Nanobody mutations against the ribosomal processing protease Prp

Target, the ribosomal processing cysteine protease Prp from Spirochaetota: MIQIRIQTKRNEFVLEVEGHAGLGKKGEDILCASVSGMVQMLELGLLALAGLSEKNIEKKDGFLKLHCFFNQESDVLLKTFILSAKVLERQNPEKIKVFQIEKTVKQ

Starting nanobody, numbered sequentially along its chain: QVQLVESGGGLVQAGGSLRLSCAASGFTIKYYDMYWYRQAPGKEREWVAAISSDGSLTEYADSVKGRFTISRDNAKNTVYLQMNSLKPEDTAVYYCYVLIEGDYWGQGTQVTVSA

Here is the predicted structure of the unmutated complex.
């Protein structure tokens, strides 16, 4: 199962993506490749356009964790990523889980 | 109409336990991630625990890890928070939450932990 976990605060977010390395069966490789492409696009966009530092990225085989501050660019990039991930989750409910946590909420 | 109703709050001594319940109506919880939040006087509402729709993923705030357990019973359309080893700093109003097409909150249940 591919797990996409997003934890957000007022000024920052943490994204974790796990299980997107190509260890799956035929057909699951296409889904892993799709998620990997989305993650690469988000990571590059955050690095080049939103002020993410490489020191706030942890990468391993089939695992990514990044910590980013919210600004105008990172907010749009994260929202776009979540929208795309939820489309894949809806299409593949047994293979992808998007898990979102807002750590503090104003009334 | 979507409704969430919390219960099980009360006064307890430090080190004690409480089990909160969140009874849902107007939708089935089976398809939704469910959340517990809490709000102490003069503070922002903070996330406490989350459970995925299929129950396969649980997450906890660092301040409650190892002491609190979130669970779900889809047949009863109910989410639970088992709170063990309670501390005075756990004193708050506890809220159940779900996102469907909008935000839905329960009315909250008061938990008070005395020293």
């Amino acid at each position: 199962m591919i797990q996409i976990r997003i934890q957000t605060k007022r000024n920052e977010f943490v994204l974790e993506v796990e299980g997107h390395a190509g260890l799956g069966k035929k057909g699951e490789d296409i889904l892993c490749a799709s998620v990997s492409g989305m993650v690469q696009m988000l990571e590059l966009g955050l690095l080049a356009l939103a002020g993410l530092s490489e020191k706030n990225i942890e990468k391993k085989d089939g695992f990514l964790k990044l910590h980013c501050f919210f600004n105008q660019e990172s907010d749009v990039l994260l929202k776009t990523f979540i929208l795309s991930a939820k489309v894949l989750e809806r299409q593949n409910p047994e293979k992808i889980k998007v898990f979102q946590i807002e750590k503090t909420v104003k009334q | 109409q979507v409704q969430l109703v919390e219960s099980g709050g009360g006064l307890v001594q430090a080190g004690g336990s409480l089990r909160l319940s969140c009874a849902a109506s107007g939708f089935t919880i089976k398809y939704y991630d469910m959340y517990w939040y809490r709000q102490a006087p003069g503070k922002e509402r903070e996330w406490v625990a989350a459970i995925s729709s299929d129950g396969s993923l649980t997450e906890y705030a660092d301040s409650v890890k190892g002491r609190f357990t979130i669970s779900r019973d889809n047949a009863k359309n109910t989410v639970y928070l088992q709170m063990n080893s309670l501390k005075p700093e756990d004193t708050a109003v506890y809220y159940c939450y779900v996102l469907i097409e909008g935000d839905y909150w329960g009315q909250g249940t008061q938990v008070t932990v005395s020293a």

All structures and binding outcomes here are computed predictions, untested by experiment.

1. What does Y35S+D54H do to the starting nanobody? Result: The modelled interface deteriorates sharply. In CDR1, Y35 hydrogen-bonds to the backbone of target Q100 and packs against Q100 and I101, whereas the short serine makes no lasting contact. In CDR2, H54 gains packing on target K97, but framework R45 loses its backbone hydrogen bond to target V105. Losing the tyrosine is the likelier cause, and the starting design remains the current lead.

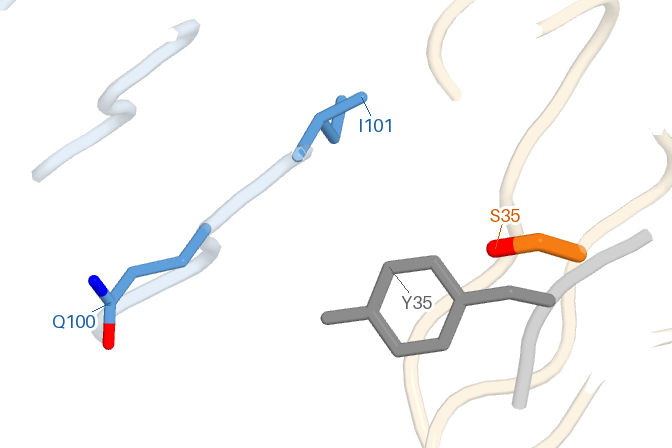
Y35S beside target Q100 and I101, with the old side chain gray, the new one orange and target residues blue. These views use one predicted model apiece and draw its polar contacts as dashes; the text goes by what most predictions agree on, which may be fewer bonds.

2. How does Y35P+S53F fare? Result: It is predicted to bind far worse, and no reliable pose emerges. Proline cannot supply the hydrogen bond of Y35, nor phenylalanine the one from CDR2 residue S53 to target K97. Either loss could be responsible.

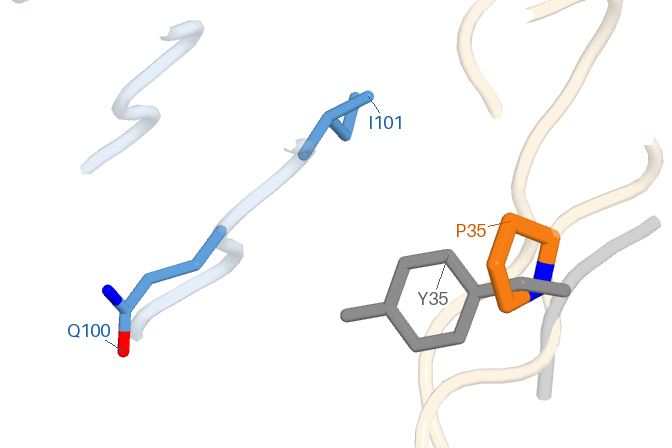
Y35P near target Q100 and I101.

3. What happens with D33K+S52T? Result: This design badly underperforms in silico, with no dependable placement on the target. D33 in CDR1 forms a salt bridge with target K97, and both D33 and S52 pack against target F99. Lysine would put like charges together, a plausible cause, though threonine's extra methyl may also matter.

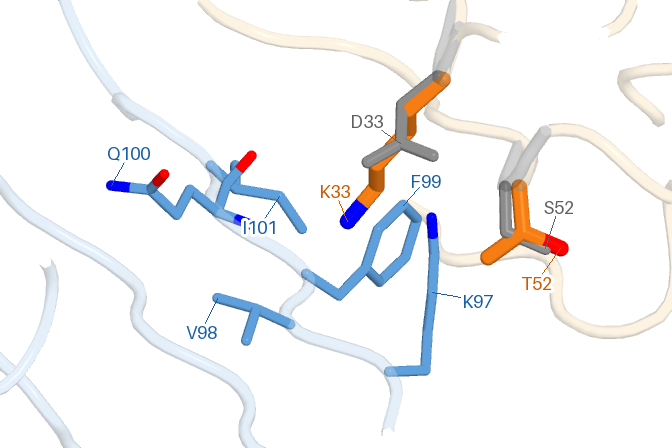
D33K+S52T laid onto the earlier design's pose, by target K97, F99 and I101.

4. Does D33V+L57W change the picture? Result: The pair is predicted to be very harmful, leaving the pose uncertain. Valine cannot pair with the charge of target K97. Tryptophan may also be too bulky where L57, in CDR2, rests against target Q3, K97 and F99.

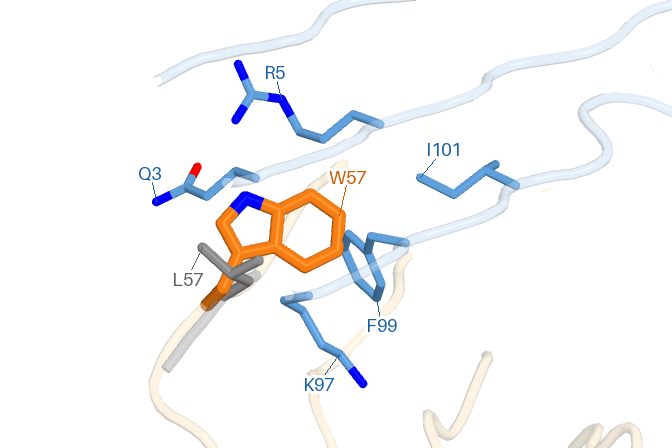
L57W laid onto the earlier design's pose, near target Q3, K97 and F99.

5. What about D33G alone? Result: Predicted binding is far worse, and no convincing pose is found. This mutation isolates the aspartate, removing its salt bridge to target K97 and its packing on F99. Together with the lysine and valine designs, it suggests that this position needs its negative charge.

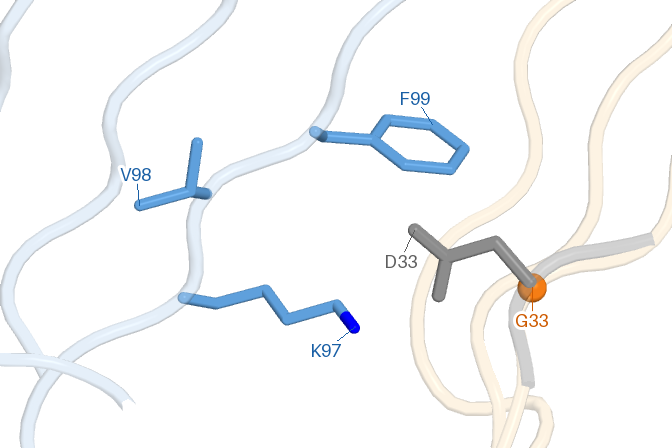
D33G laid onto the earlier design's pose, beside target K97 and F99.

6. How does D33G+E59W compare with the current lead? Result: It underperforms by a wide margin in silico, again without a trustworthy pose. E59, in CDR2, forms a salt bridge with target R5 and packs on F99 and I101. Tryptophan gives up that charge, but since D33G is damaging alone, all we learn is that E59W does not rescue it.

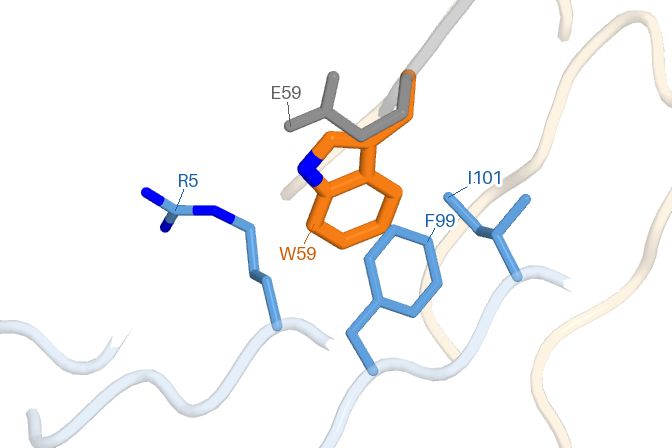
E59W laid onto the earlier design's pose, near target R5, F99 and I101.

7. What comes of I51L+S56N in CDR2? Result: The modelled interface improves, and this design becomes the current lead. Residue 51 only grazes target F99 before and after, residue 56 makes no sustained contact, and L57 stops packing on target K97. The contacts do not explain the gain.

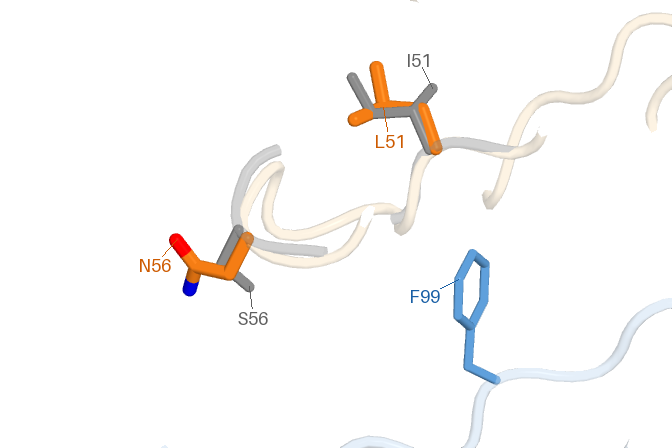
I51L+S56N, with target F99.

8. What is the effect of T28K+D103H? Result: The pair is predicted to be harmless but brings no gain, so it is not kept. Neither position 28 in CDR1 nor 103 in CDR3 holds a steady contact with the target, before or after, which probably explains why their charge can change freely.

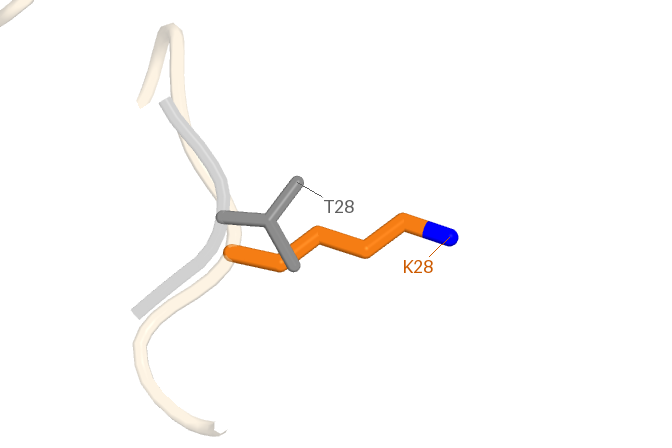
T28K, with no target residue close enough to draw.

9. Where does S52M+D54Y leave the design? Result: It is predicted to bind much worse than the current lead and has no credible pose. S52 sits against target F99, while D54 only brushes target M1 and K97. Both replacements are larger, so crowding is possible, but this design cannot show which is responsible.

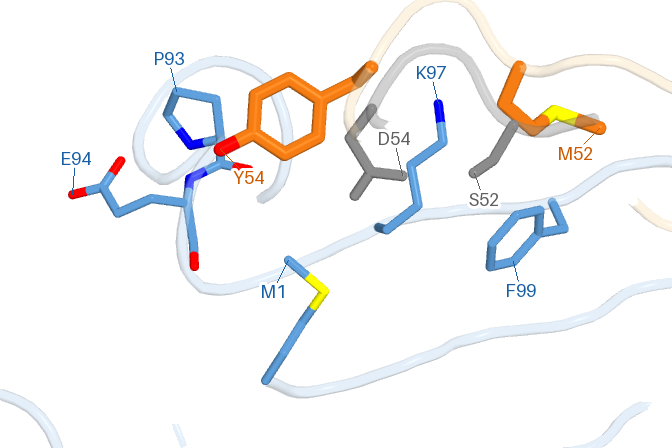
S52M+D54Y near target M1, E94, K97 and F99.

10. What follows from D33Y+E59W? Result: The modelled interface deteriorates severely, and the nanobody cannot be placed with confidence. Aromatic rings replace the acids that pair with target K97 and R5. Every replacement of D33 has fared this way, so its loss may be explanation enough.

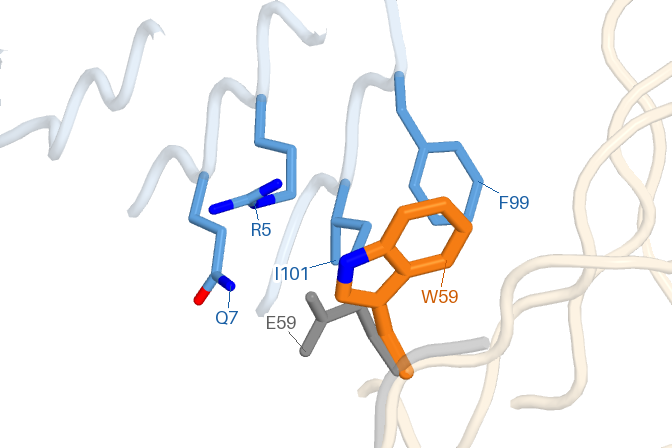
E59W laid onto the earlier design's pose, by target R5, Q7, F99 and I101.

11. How does L51K perform? Result: It is predicted to be helpful and joins S56N in the new current lead. Like leucine, the lysine makes only glancing contact with target F99, so the contacts leave the gain unexplained. E59 meanwhile loses its salt bridge to target R5, which suggests that this pairing is dispensable.

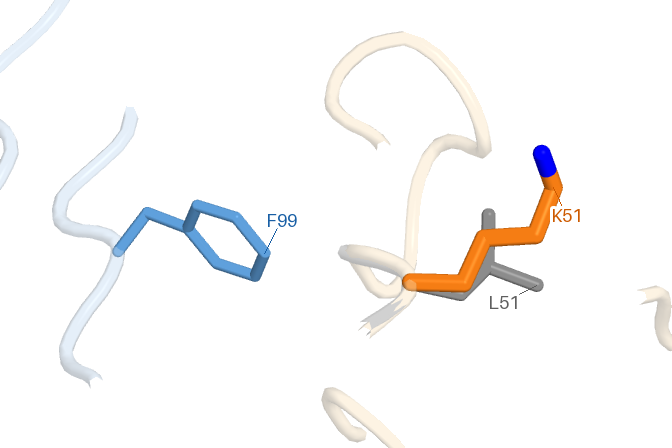
L51K, with target F99.

12. What does Y35W do? Result: Predicted binding becomes much worse. Tryptophan keeps a hydrogen bond to the backbone of target Q100 but loses the packing on Q100 and I101, and S53 loses its bond to target K97. With serine and proline also appearing in poor designs, the site seems to need tyrosine's particular shape as well as a hydrogen-bond donor.

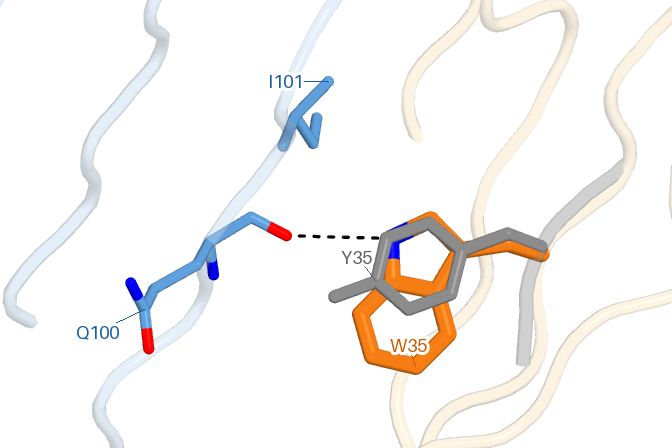
Y35W beside target Q100 and I101.

13. What happens with K51E+S52R? Result: The design heavily underperforms the current lead in silico. E51 has no stable contact, while R52 packs on target K97 as well as F99, and E59 regains its salt bridge to target R5. However, A50 comes away from target I101, and L57 from target Q3 and F99. The long arginine may push CDR2 off the target's strands, though the charge reversal at 51 could contribute.

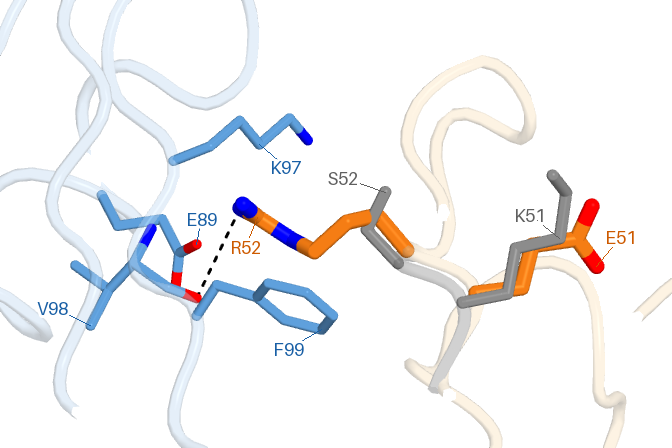
K51E+S52R near target E89, K97 and F99.

14. Does S53T make a difference? Result: It is predicted to be harmful, though less so than the other setbacks so far. Serine hydrogen-bonds to target K97, whereas threonine scarcely reaches that residue. The hydroxyl is still present, so the added methyl probably keeps it from the right position.

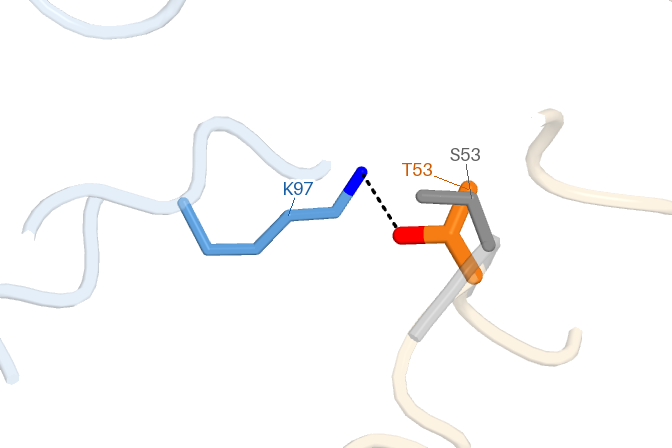
S53T beside target K97.

15. How does D54Y+L57I fare? Result: It outperforms the current lead in silico and takes its place. Where D54 only skimmed target M1 and K97, Y54 packs against M1, E94, I96 and K97, and hydrogen-bonds to E89 and the backbone of I96. I57 keeps the leucine's packing on target Q3 and F99 and trades R5 for K97. A ring tipped with a hydroxyl suits this partly polar patch and probably drives the gain, though neither mutation is tested alone. In hindsight, S52M looks the likelier problem in design 9.

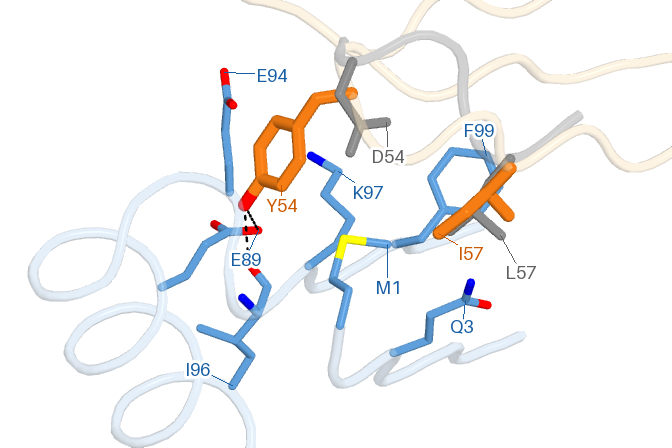
D54Y+L57I among target M1, Q3, E89, E94, I96, K97 and F99.

16. What does Y35S+E59L do? Result: The modelled interface deteriorates greatly, and the pair is discarded. S35 lacks the tyrosine's hydrogen bond and packing at target Q100 and only grazes I101. L59 packs on target R5 and F99, giving up the glutamate's contact with I101. Both mutations thus loosen contact with I101, and earlier designs make Y35S the main suspect.

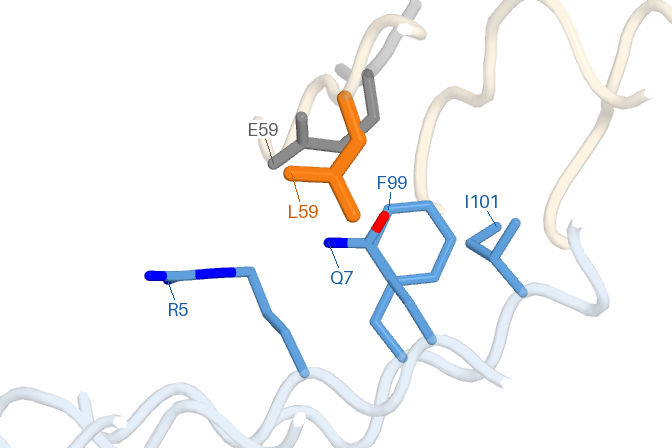
E59L near target R5, Q7, F99 and I101.

The best design overall is design 15, which carries I51K+D54Y+S56N+L57I. It has a confidently modelled interface and is predicted to bind far better than the starting nanobody.

Final sequence: QVQLVESGGGLVQAGGSLRLSCAASGFTIKYYDMYWYRQAPGKEREWVAAKSSYGNITEYADSVKGRFTISRDNAKNTVYLQMNSLKPEDTAVYYCYVLIEGDYWGQGTQVTVSA

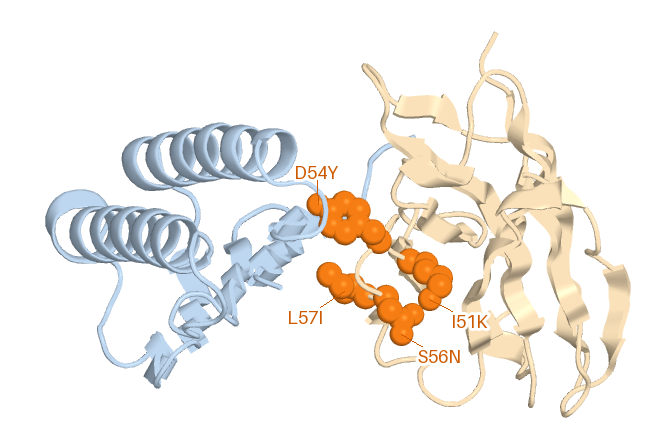
The final complex, with the target pale blue, the nanobody pale orange and side chains that differ from the start as orange spheres.

What does this target want from a binder? The predictions favor one that follows its strand from I96 to E102 and the loop beyond. Target K97 calls for an acid at nanobody position 33 and a small hydroxyl at 53, while target Q100 and I101 suit tyrosine at 35. Target F99 is covered by small A50 and S52, aliphatic I57, and the side chains of D33 and E59. Framework Y37, R45, W47 and W105, never mutated here, hold the stretch from target I101 to Q107 through packing and hydrogen bonds to its backbone.

The predictions also favor tyrosine at 54, paired with isoleucine at 57, to reach target M1, E89, E94 and I96. Lysine at 51 is preferred for reasons the contacts do not reveal, and N56 is carried along without a test of its own. Avoid replacing D33, Y35 or S53, and be wary of enlarging S52. The salt bridge to target R5 appears optional, whereas the one to K97 is worth protecting.